# Nanobody substitutions against a Bacillaceae pentapeptide repeat-containing protein

The target was a pentapeptide repeat-containing protein from Bacillaceae.

Target sequence: MASKIKIEQPKIPQGLFQANFQDMDENYLNMCIISNCSITEEDIDKICFEQVVFKNVIFIDVTFRNIELIDVTFEKCDLSNTDFSNASIHRVEFKDSKILGLNLPEATLRNVLFDNCHANLSSFGYANLK

Starting nanobody, numbered sequentially along the chain: QVQLVESGGGLVQAGGSLRLSCAVSGRTDMIKAMGWFRQAPGKEREFVAGIYLSTGGIYVADSAKGRFTISRDNAKNSVYLQMDSLKPEDTALYYCAAADNVGPRRRRRRRFQLYWGQGTQVTVSS

Computed backbone of the complex, before any changes:
């Protein structure tokens, strides 16, 4: 008999405005979808994404130290070698995404789901499993 | 604190045009973005087009690109959706939407608030 652990999914409302990273104000972006683009050469401390969907986004040379993610979905994203040190991650899903080398030292993760992702030892799921 | 009233919906033949209007009233100084969404029967509400007021950024969904144009008139506190080359698939209830950033801007806990109009029906006959 298979055991199933229930992980809380991101709580994202309907009706997300489309946005780009440049629409962010004061290191905070919420209630939007960012899609079909790349985020490149960013080095930001304490950036926060809340109720955001990233779809088909490539992160290149990105460091978001002390990032806070609340109710976020990464779908078909490439986060390879991206630095999320000291991240606070709550109700986040990585779906169909490349997270190889995603750096999560000292991160706190609650309710994190990895679905069909490419990962290695530096990719950590601390969600409640089994 | 923000009220949105849509107008301009109706019945139109395929290939025709409609112009939707949204009048915005109330506390408009905190509005960050405005736009249009639609919901067809049995489908989820989907983004159609939007404007970010501080940056002037304009976004149009792929299904509407090249056919729909969003614009704004600050003097009248109005947002418009010009809909050209309409298809039966565009049949839906169209909602005006606004997003503001209420509460202290320096706190990461400050919630984004969405406001919706009542919707205006667009029906495109073949």
């Amino acid at each position: 008999m298979a055991s199933k652990i229930k992980i809380e999914q991101p709580k994202i409302p309907q009706g997300l405005f489309q946005a780009n990273f440049q629409d962010m104000d004061e290191n905070y972006l919420n209630m939007c979808i960012i899609s079909n683009c790349s985020i490149t050469e960013e080095d930001i401390d304490k950036i926060c994404f809340e109720q955001v969907v990233f779809k088909n986004v490539i992160f290149i040379d990105v460091t978001f130290r002390n990032i806070e993610l609340i109710d976020v979905t990464f779908e078909k994203c490439d986060l390879s070698n991206t630095d999320f040190s000291n991240a606070s991650i709550h109700r986040v899903e990585f779906k169909d995404s490349k997270i190889l080398g995603l750096n999560l030292p000292e991160a706190t993760l609650r309710n994190v789901l990895f679905d069909n992702c490419h990962a290695n030892l530096s990719s950590f799921g601390y969600a409640n499993l089994k | 604190q923000v009220q949105l009233v849509e107008s301009g919906g109706g019945l139109v033949q395929a290939g025709g045009s409609l112009r939707l209007s949204c009048a915005v009233s109330g506390r408009t100084d905190m509005i960050k973005a405005m736009g249009w969404f639609r919901q067809a029967p049995g489908k989820e509400r989907e983004f159609v087009a939007g404007i970010y007021l501080s940056t002037g950024g304009i976004y149009v969904a792929d299904s509407a690109k090249g056919r729909f144009t969003i614009s704004r008139d600050n003097a009248k506190n109005s947002v418009y959706l010009q809909m050209d080359s309409l298809k039966p698939e565009d049949t839906a209830l169209y909602y005006c939407a606004a997003a503001d950033n209420v509460g202290p801007r320096r706190r990461r806990r400050r919630r984004f608030q969405l406001y919706w109009g009542q919707g205006t029906q667009v029906t495109v006959s073949s």

All structures and effects on binding described here were computed predictions, not measurements.

## Design 1: T55->K

T55->K, in CDR2, performed on a par with the starting design in silico. The threonine had hydrogen-bonded to target D23. The longer lysine reached the backbone of target Q22 and M24 instead and formed a salt bridge with D25. A positive side chain was chemically suited to this acidic stretch, but the new interactions may only have made up for the one given up. The starting design remained the running best.

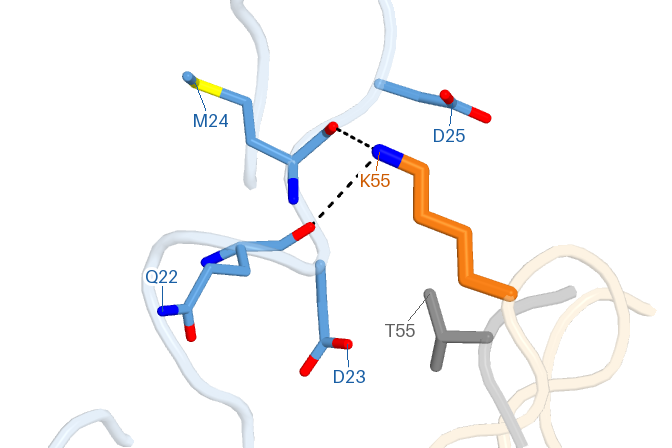
T55->K beside target Q22, D23, M24 and D25, with the old side chain in gray, the new one in orange and the target residues in blue. In every panel, a dashed line is a polar contact in that particular model; only those that persist from model to model count as bonds in the text.

## Design 2: K32->R

The CDR1 substitution K32->R made no appreciable difference in silico. Lysine had only grazed target D25, whereas arginine donated a hydrogen bond to the backbone of target D23. The charge was unchanged, and the added bond may have been worth little, since such polar groups can also bond to water. K32 was retained.

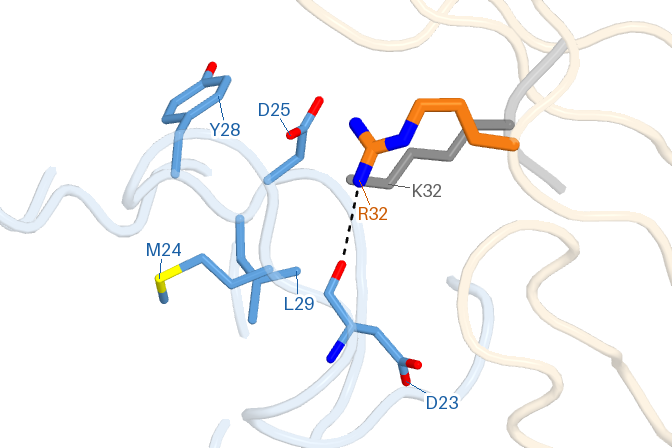
K32->R with target D23, M24, D25, Y28 and L29.

## Design 3: Y52->W

With Y52->W in CDR2, the nanobody outperformed the running best in silico by a wide margin. Tyrosine had rested against target F17, Q18, A19 and D23 and hydrogen-bonded to the Q18 backbone. Tryptophan kept that bond and the contacts with A19 and D23, while its packing moved from F17 and Q18 to target C32.

An indole offers more nonpolar surface than a phenol and still carries a hydrogen-bond donor. It probably filled this site more completely without sacrificing the link to the backbone. This design became the running best.

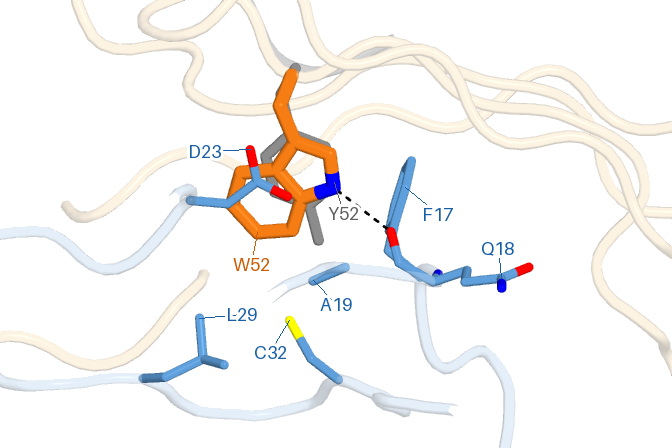
Y52->W among target F17, Q18, A19, D23, L29 and C32.

## Design 4: G35->K

G35->K, in CDR1, severely underperformed the running best in silico and was discarded. The glycine had made only slight contact with target F17, a ring surrounded by binder residues such as A33, F37 and F47. The lysine variant could not be placed reliably on the target, so its contacts were unknown. A plausible reading was that glycine left room for F17 and a long, charged side chain took that room away.

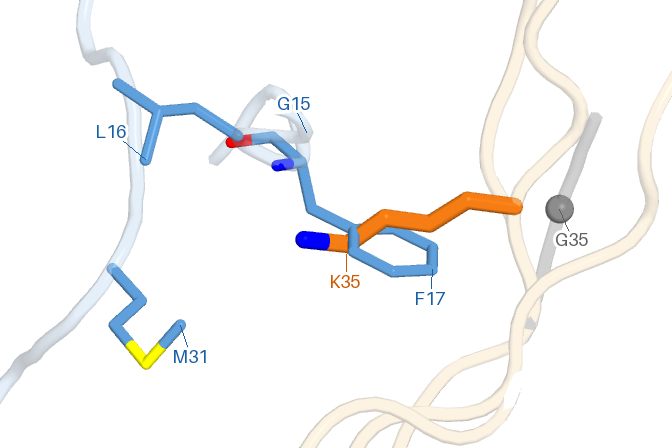
G35->K laid onto the earlier design's pose, with target G15, L16, F17 and M31.

## Design 5: G35->W

G35->W also underperformed the running best heavily in silico. Once more, no dependable binding pose emerged to compare with glycine's light contact on target F17. Because an aromatic residue failed as a charged one had, bulk was a likelier cause than charge alone. A residue with almost no contacts can still matter for the space it leaves, and G35 was kept.

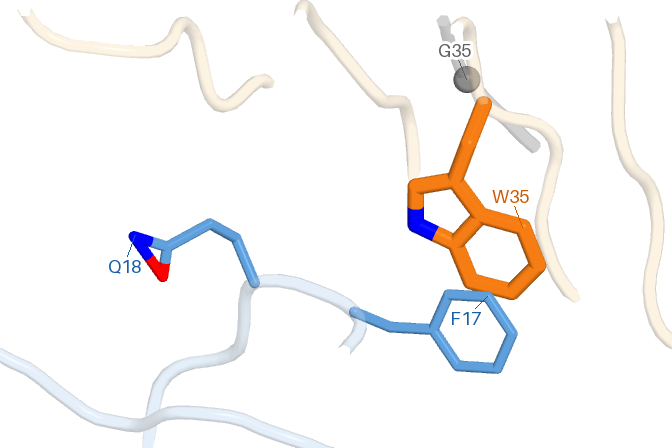
G35->W near target F17 and Q18.

## Design 6: R111->K

In CDR3, R111->K came out level with the running best in silico. Lysine reproduced arginine's interactions, lying against target E50, forming a salt bridge with it and hydrogen-bonding to target Q51. Elsewhere, binder A99 lost contact with target F17, and binder F112 with target M31. Either positive side chain appeared adequate here, and the substitution was not carried forward.

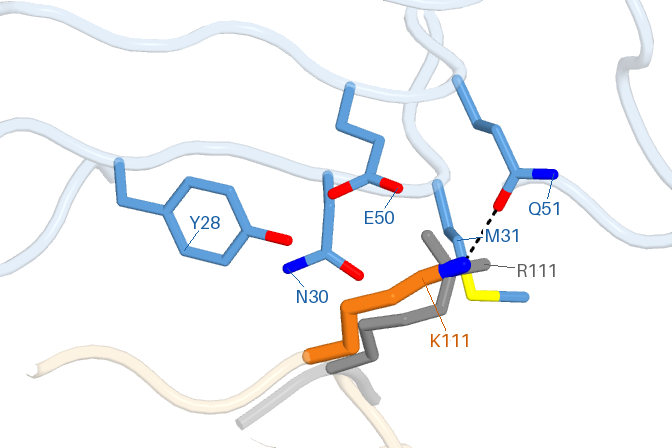
R111->K with target Y28, N30, M31, E50 and Q51.

## Design 7: S54->R + R109->S + F112->K

The combination S54->R + R109->S + F112->K outperformed the running best in silico. In CDR2, S54 had lacked a stable partner, but arginine lay along target D25 and hydrogen-bonded to the backbone of Q22, D23 and M24. Its guanidinium group suited this run of backbone, since it can donate to several carbonyls at once.

Both CDR3 substitutions removed contacts. R109 had leaned on target Y28 and bonded to the backbone of target K46, while F112 had touched target N30 and M31 and bonded to N30 through its own backbone. Neither replacement engaged the target consistently.

The pose also moved. Binder K32 exchanged its salt bridge with target D25 for hydrogen bonds to target N30, and binder W52 reached target L29. Salt bridges from binder R106 to target E50 and from binder R107 to target E68 disappeared. R54 was a plausible source of the gain, but this design could not separate it from the other substitutions. All three entered the running best.

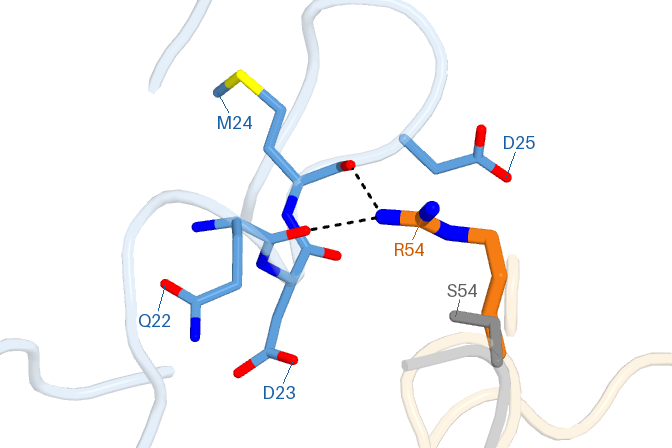
S54->R alongside target Q22, D23, M24 and D25.

## Design 8: A33->V

A33->V, in CDR1, matched the running best in silico. Valine touched target F17, as alanine had. Binder Y59 gained a hydrogen bond to target N20, and binder A99 and P104 met target M31 and C48, respectively, while binder L114 lost contact with F17. The site seemed to accept a slightly larger residue without net benefit, so A33 stayed.

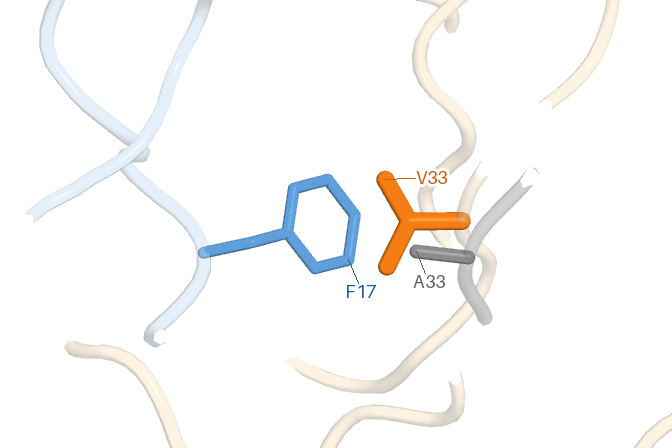
A33->V next to target F17.

## Design 9: L114->V

The CDR3 substitution L114->V neither outperformed nor underperformed the running best in silico. Leucine had lain against target G15, F17 and M31, whereas the shorter valine only brushed F17 and M31. A salt bridge appeared between binder R107 and target E50. Either it compensated, or the leucine's packing had contributed little. The running best was unchanged.

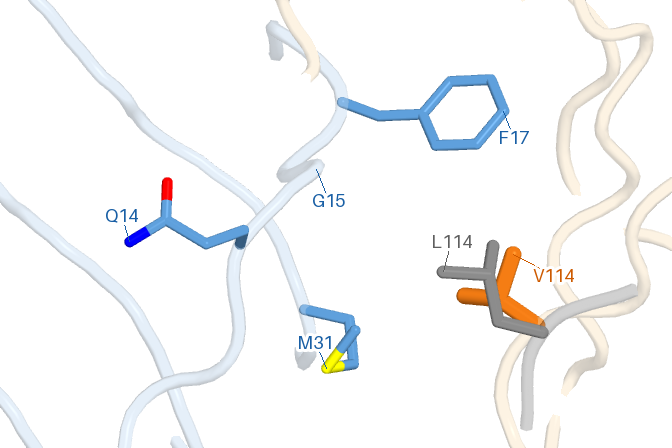
L114->V with target Q14, G15, F17 and M31.

## Design 10: W52->R

W52->R underperformed the running best in silico. By this point the CDR2 tryptophan covered target F17, A19, D23, L29 and C32 and bonded to the Q18 backbone. Arginine stayed against A19 and D23 and formed a salt bridge with D23, but lost the backbone bond and the remaining packing. Together with design 3, this suggested that the site rewarded a broad aromatic surface more than a complementary charge. W52 was retained.

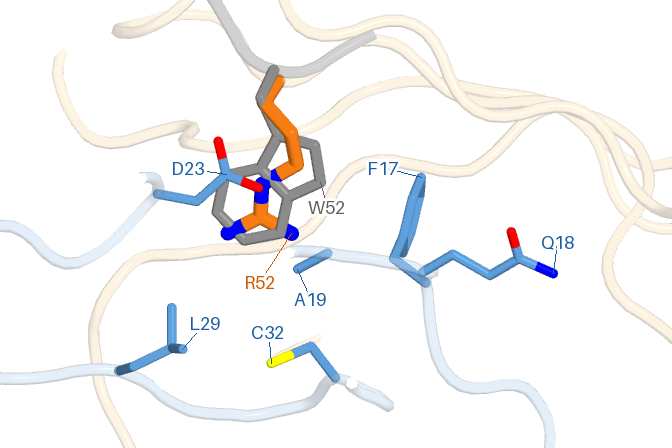
W52->R among target F17, Q18, A19, D23, L29 and C32.

## Design 11: R54->V

The design carrying R54->V in CDR2 underperformed in silico and did not replace the running best. Valine made no lasting contact, giving up arginine's packing against target D25 and its hydrogen bonds to the backbone of Q22, D23 and M24. A new salt bridge from binder R107 to target E50 did not make up the difference. Valine has neither the reach nor the side-chain donors of arginine, so the result supported a contribution from R54 in design 7, though the roles of the accompanying substitutions remained open.

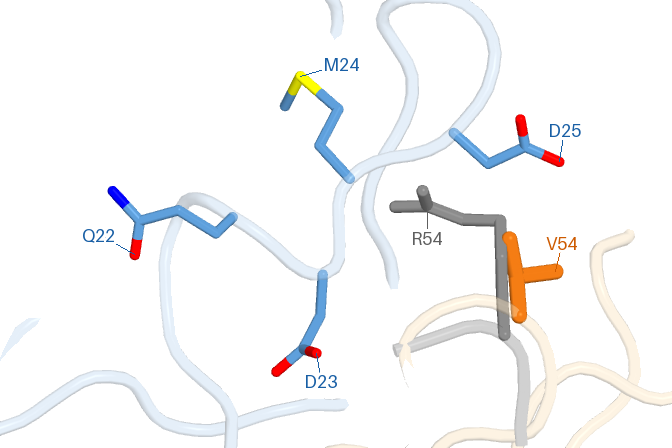
R54->V beside target Q22, D23, M24 and D25.

## Design 12: A33->I

In CDR1, A33->I underperformed the running best in silico and was dropped. Isoleucine still contacted target F17, but binder K32 lost its bond to the target N30 backbone and binder W116 came away from target G15. Contacts were also gained, by binder Y59, P104 and R106 with target N20, C48 and E26, respectively, so the contacts alone did not explain the result. Since valine had been tolerated, isoleucine may have exceeded the space available beside F17.

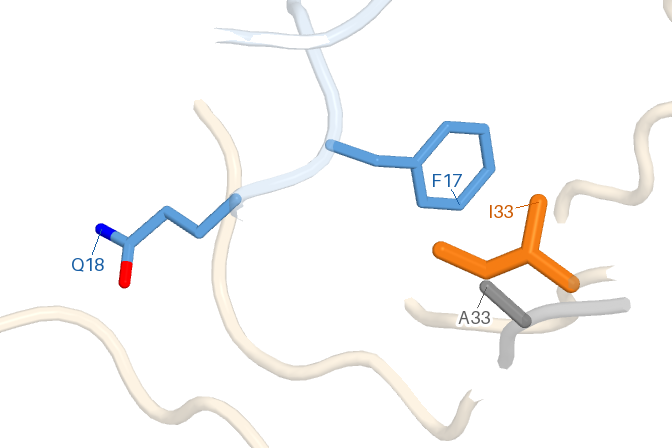
A33->I near target F17 and Q18.

## Design 13: A33->P + A98->Q + N101->G

Together, A33->P + A98->Q + N101->G left performance in silico about where it was. Proline maintained the CDR1 contact with target F17. In CDR3, residue 98 remained at the fringe of F17, and residue 101 traded a faint contact with target D25 for equally faint ones with Y28 and N30.

Binder K32 switched its hydrogen bonding from target N30 to the D25 backbone, while the backbone of binder D100 took up N30. Binder Y59 gained a bond to target N20, and binder L114 lost F17. These exchanges may have balanced out, although the individual effects could not be separated. None of the substitutions was kept.

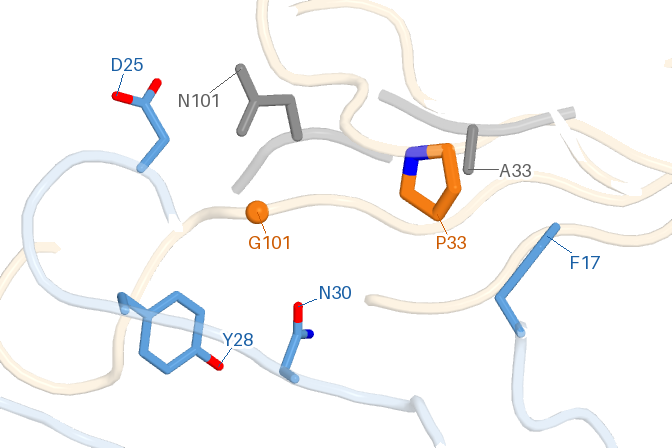
A33->P + N101->G with target F17, D25, Y28 and N30.

## Design 14: A99->L

A99->L, in CDR3, outperformed the running best in silico. Alanine had contacted target F17, and leucine extended that contact to target M31. Elsewhere, binder Y59 gained a hydrogen bond to target N20, binder P104 met target C48 and binder R106 paired with target E26, while binder K32 lost its bond to the target N30 backbone.

Those secondary changes had also occurred with A33->I, which underperformed. The likelier explanation was therefore leucine itself, filling nonpolar space between F17 and M31. This design became the running best.

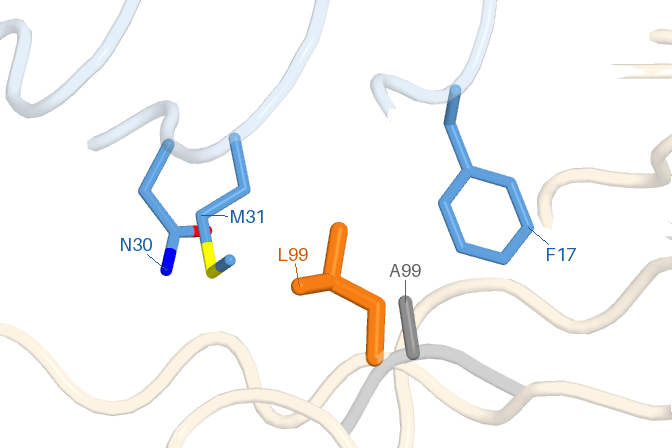
A99->L with target F17, N30 and M31.

## Design 15: V102->W

V102->W, also in CDR3, performed much like the running best in silico. Valine had only skimmed target Y28, and tryptophan found no consistent partner. The hydrogen bond from binder Q113 to Y28 was lost as well. Extra aromatic surface apparently offered nothing where it did not settle against the target, and V102 was kept.

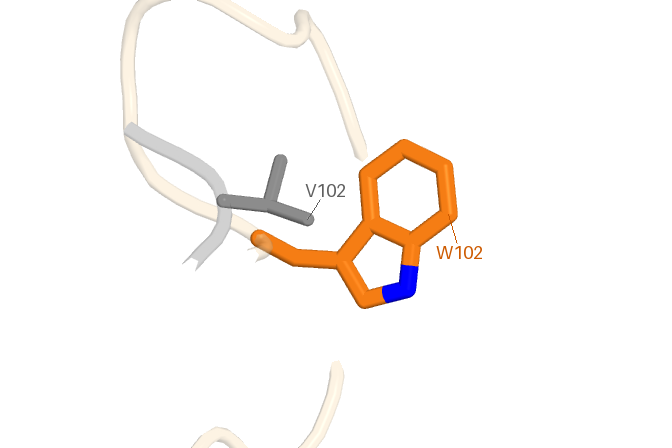
V102->W, with no target residue close enough to be drawn.

## Design 16: R107->E

The CDR3 charge reversal R107->E was roughly neutral in silico. Arginine had hydrogen-bonded to target Y28 and formed a salt bridge with target E50, whereas glutamate held no stable contact. The links from binder R106 to target E26 and from binder Q113 to Y28 also vanished.

The contacts would have suggested a loss. However, salt bridges from this part of CDR3 had come and gone across earlier designs, which hinted that they contributed little to predicted binding. The substitution was not adopted.

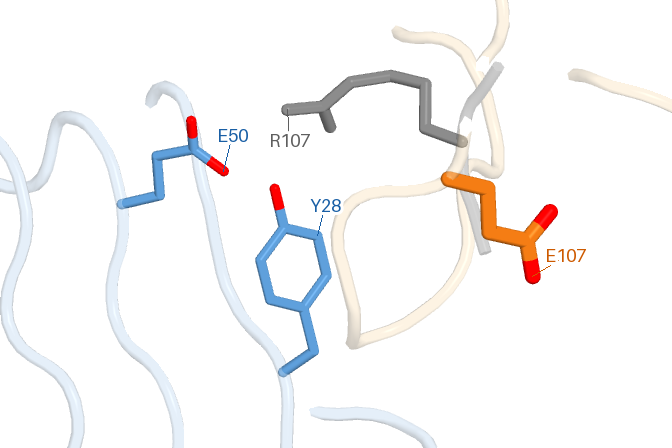
R107->E near target Y28 and E50.

## Design 17: Y59->R

With Y59->R in CDR2, the design underperformed the running best in silico. Tyrosine had stretched across target Q18, A19, N20 and D23, hydrogen-bonding to D23 and to both the backbone and side chain of N20. Arginine kept the packing with Q18 and N20 and formed a salt bridge with D23, but lost the A19 contact and the bonds to N20. Binder W52 gained contact with Q18, and binder R106 lost its salt bridge with target E26.

As at position 52, pairing a charge with D23 seemed a poor exchange for a ring that both packed and hydrogen-bonded. Y59 was retained.

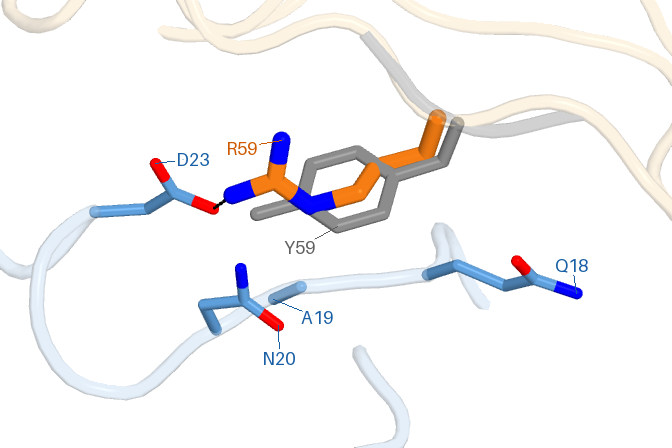
Y59->R alongside target Q18, A19, N20 and D23.

## Final design: Y52->W + S54->R + A99->L + R109->S + F112->K

Design 14 was the best overall and far outperformed the starting nanobody in silico. It carried the substitutions from designs 3, 7 and 14, and its interface was predicted with confidence.

Final sequence: QVQLVESGGGLVQAGGSLRLSCAVSGRTDMIKAMGWFRQAPGKEREFVAGIWLRTGGIYVADSAKGRFTISRDNAKNSVYLQMDSLKPEDTALYYCAALDNVGPRRRRSRRKQLYWGQGTQVTVSS

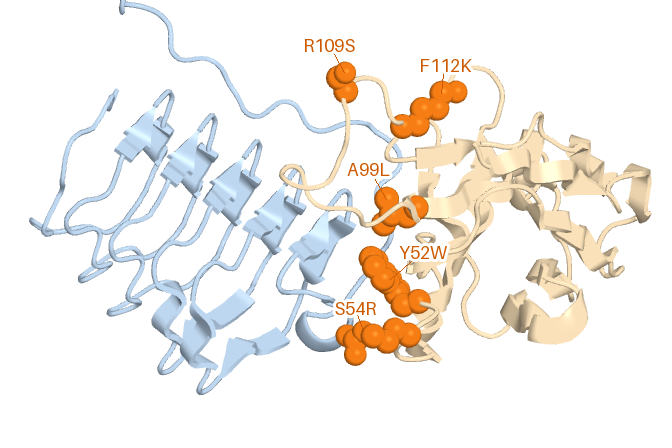
The final complex, with the target in pale blue, the binder in pale orange and the side chains that differ from the start as orange spheres.

## What the predictions favored against this target

Around target F17 and M31, the predictions favored a close-fitting nonpolar surface. Binder A33, F37, F47, A97 and L99 surrounded F17, and leucine at 99, which also reached M31, did better than alanine. Room for the ring appeared to matter too: glycine was preferred at 35, and position 33 tolerated valine but not isoleucine.

Along target Q18 to D25, they favored CDR2 side chains that combined packing with hydrogen bonds to the target backbone. These were tryptophan at 52, which also reached target L29 and C32, arginine at 54 and tyrosine at 59. Positive charge was not a general advantage on this acidic stretch, since lysine at binder position 55 brought no gain.

The substitutions to avoid in the binder were bulky residues at 35, isoleucine at 33, a short nonpolar residue such as valine at 54, and arginine in place of the aromatics at 52 and 59. Those tried at CDR3 positions 102, 107, 111 and 114 mattered little. Overall, predicted binding appeared to depend more on the fit around target F17 and on CDR2's packing and backbone hydrogen bonds than on additional salt bridges.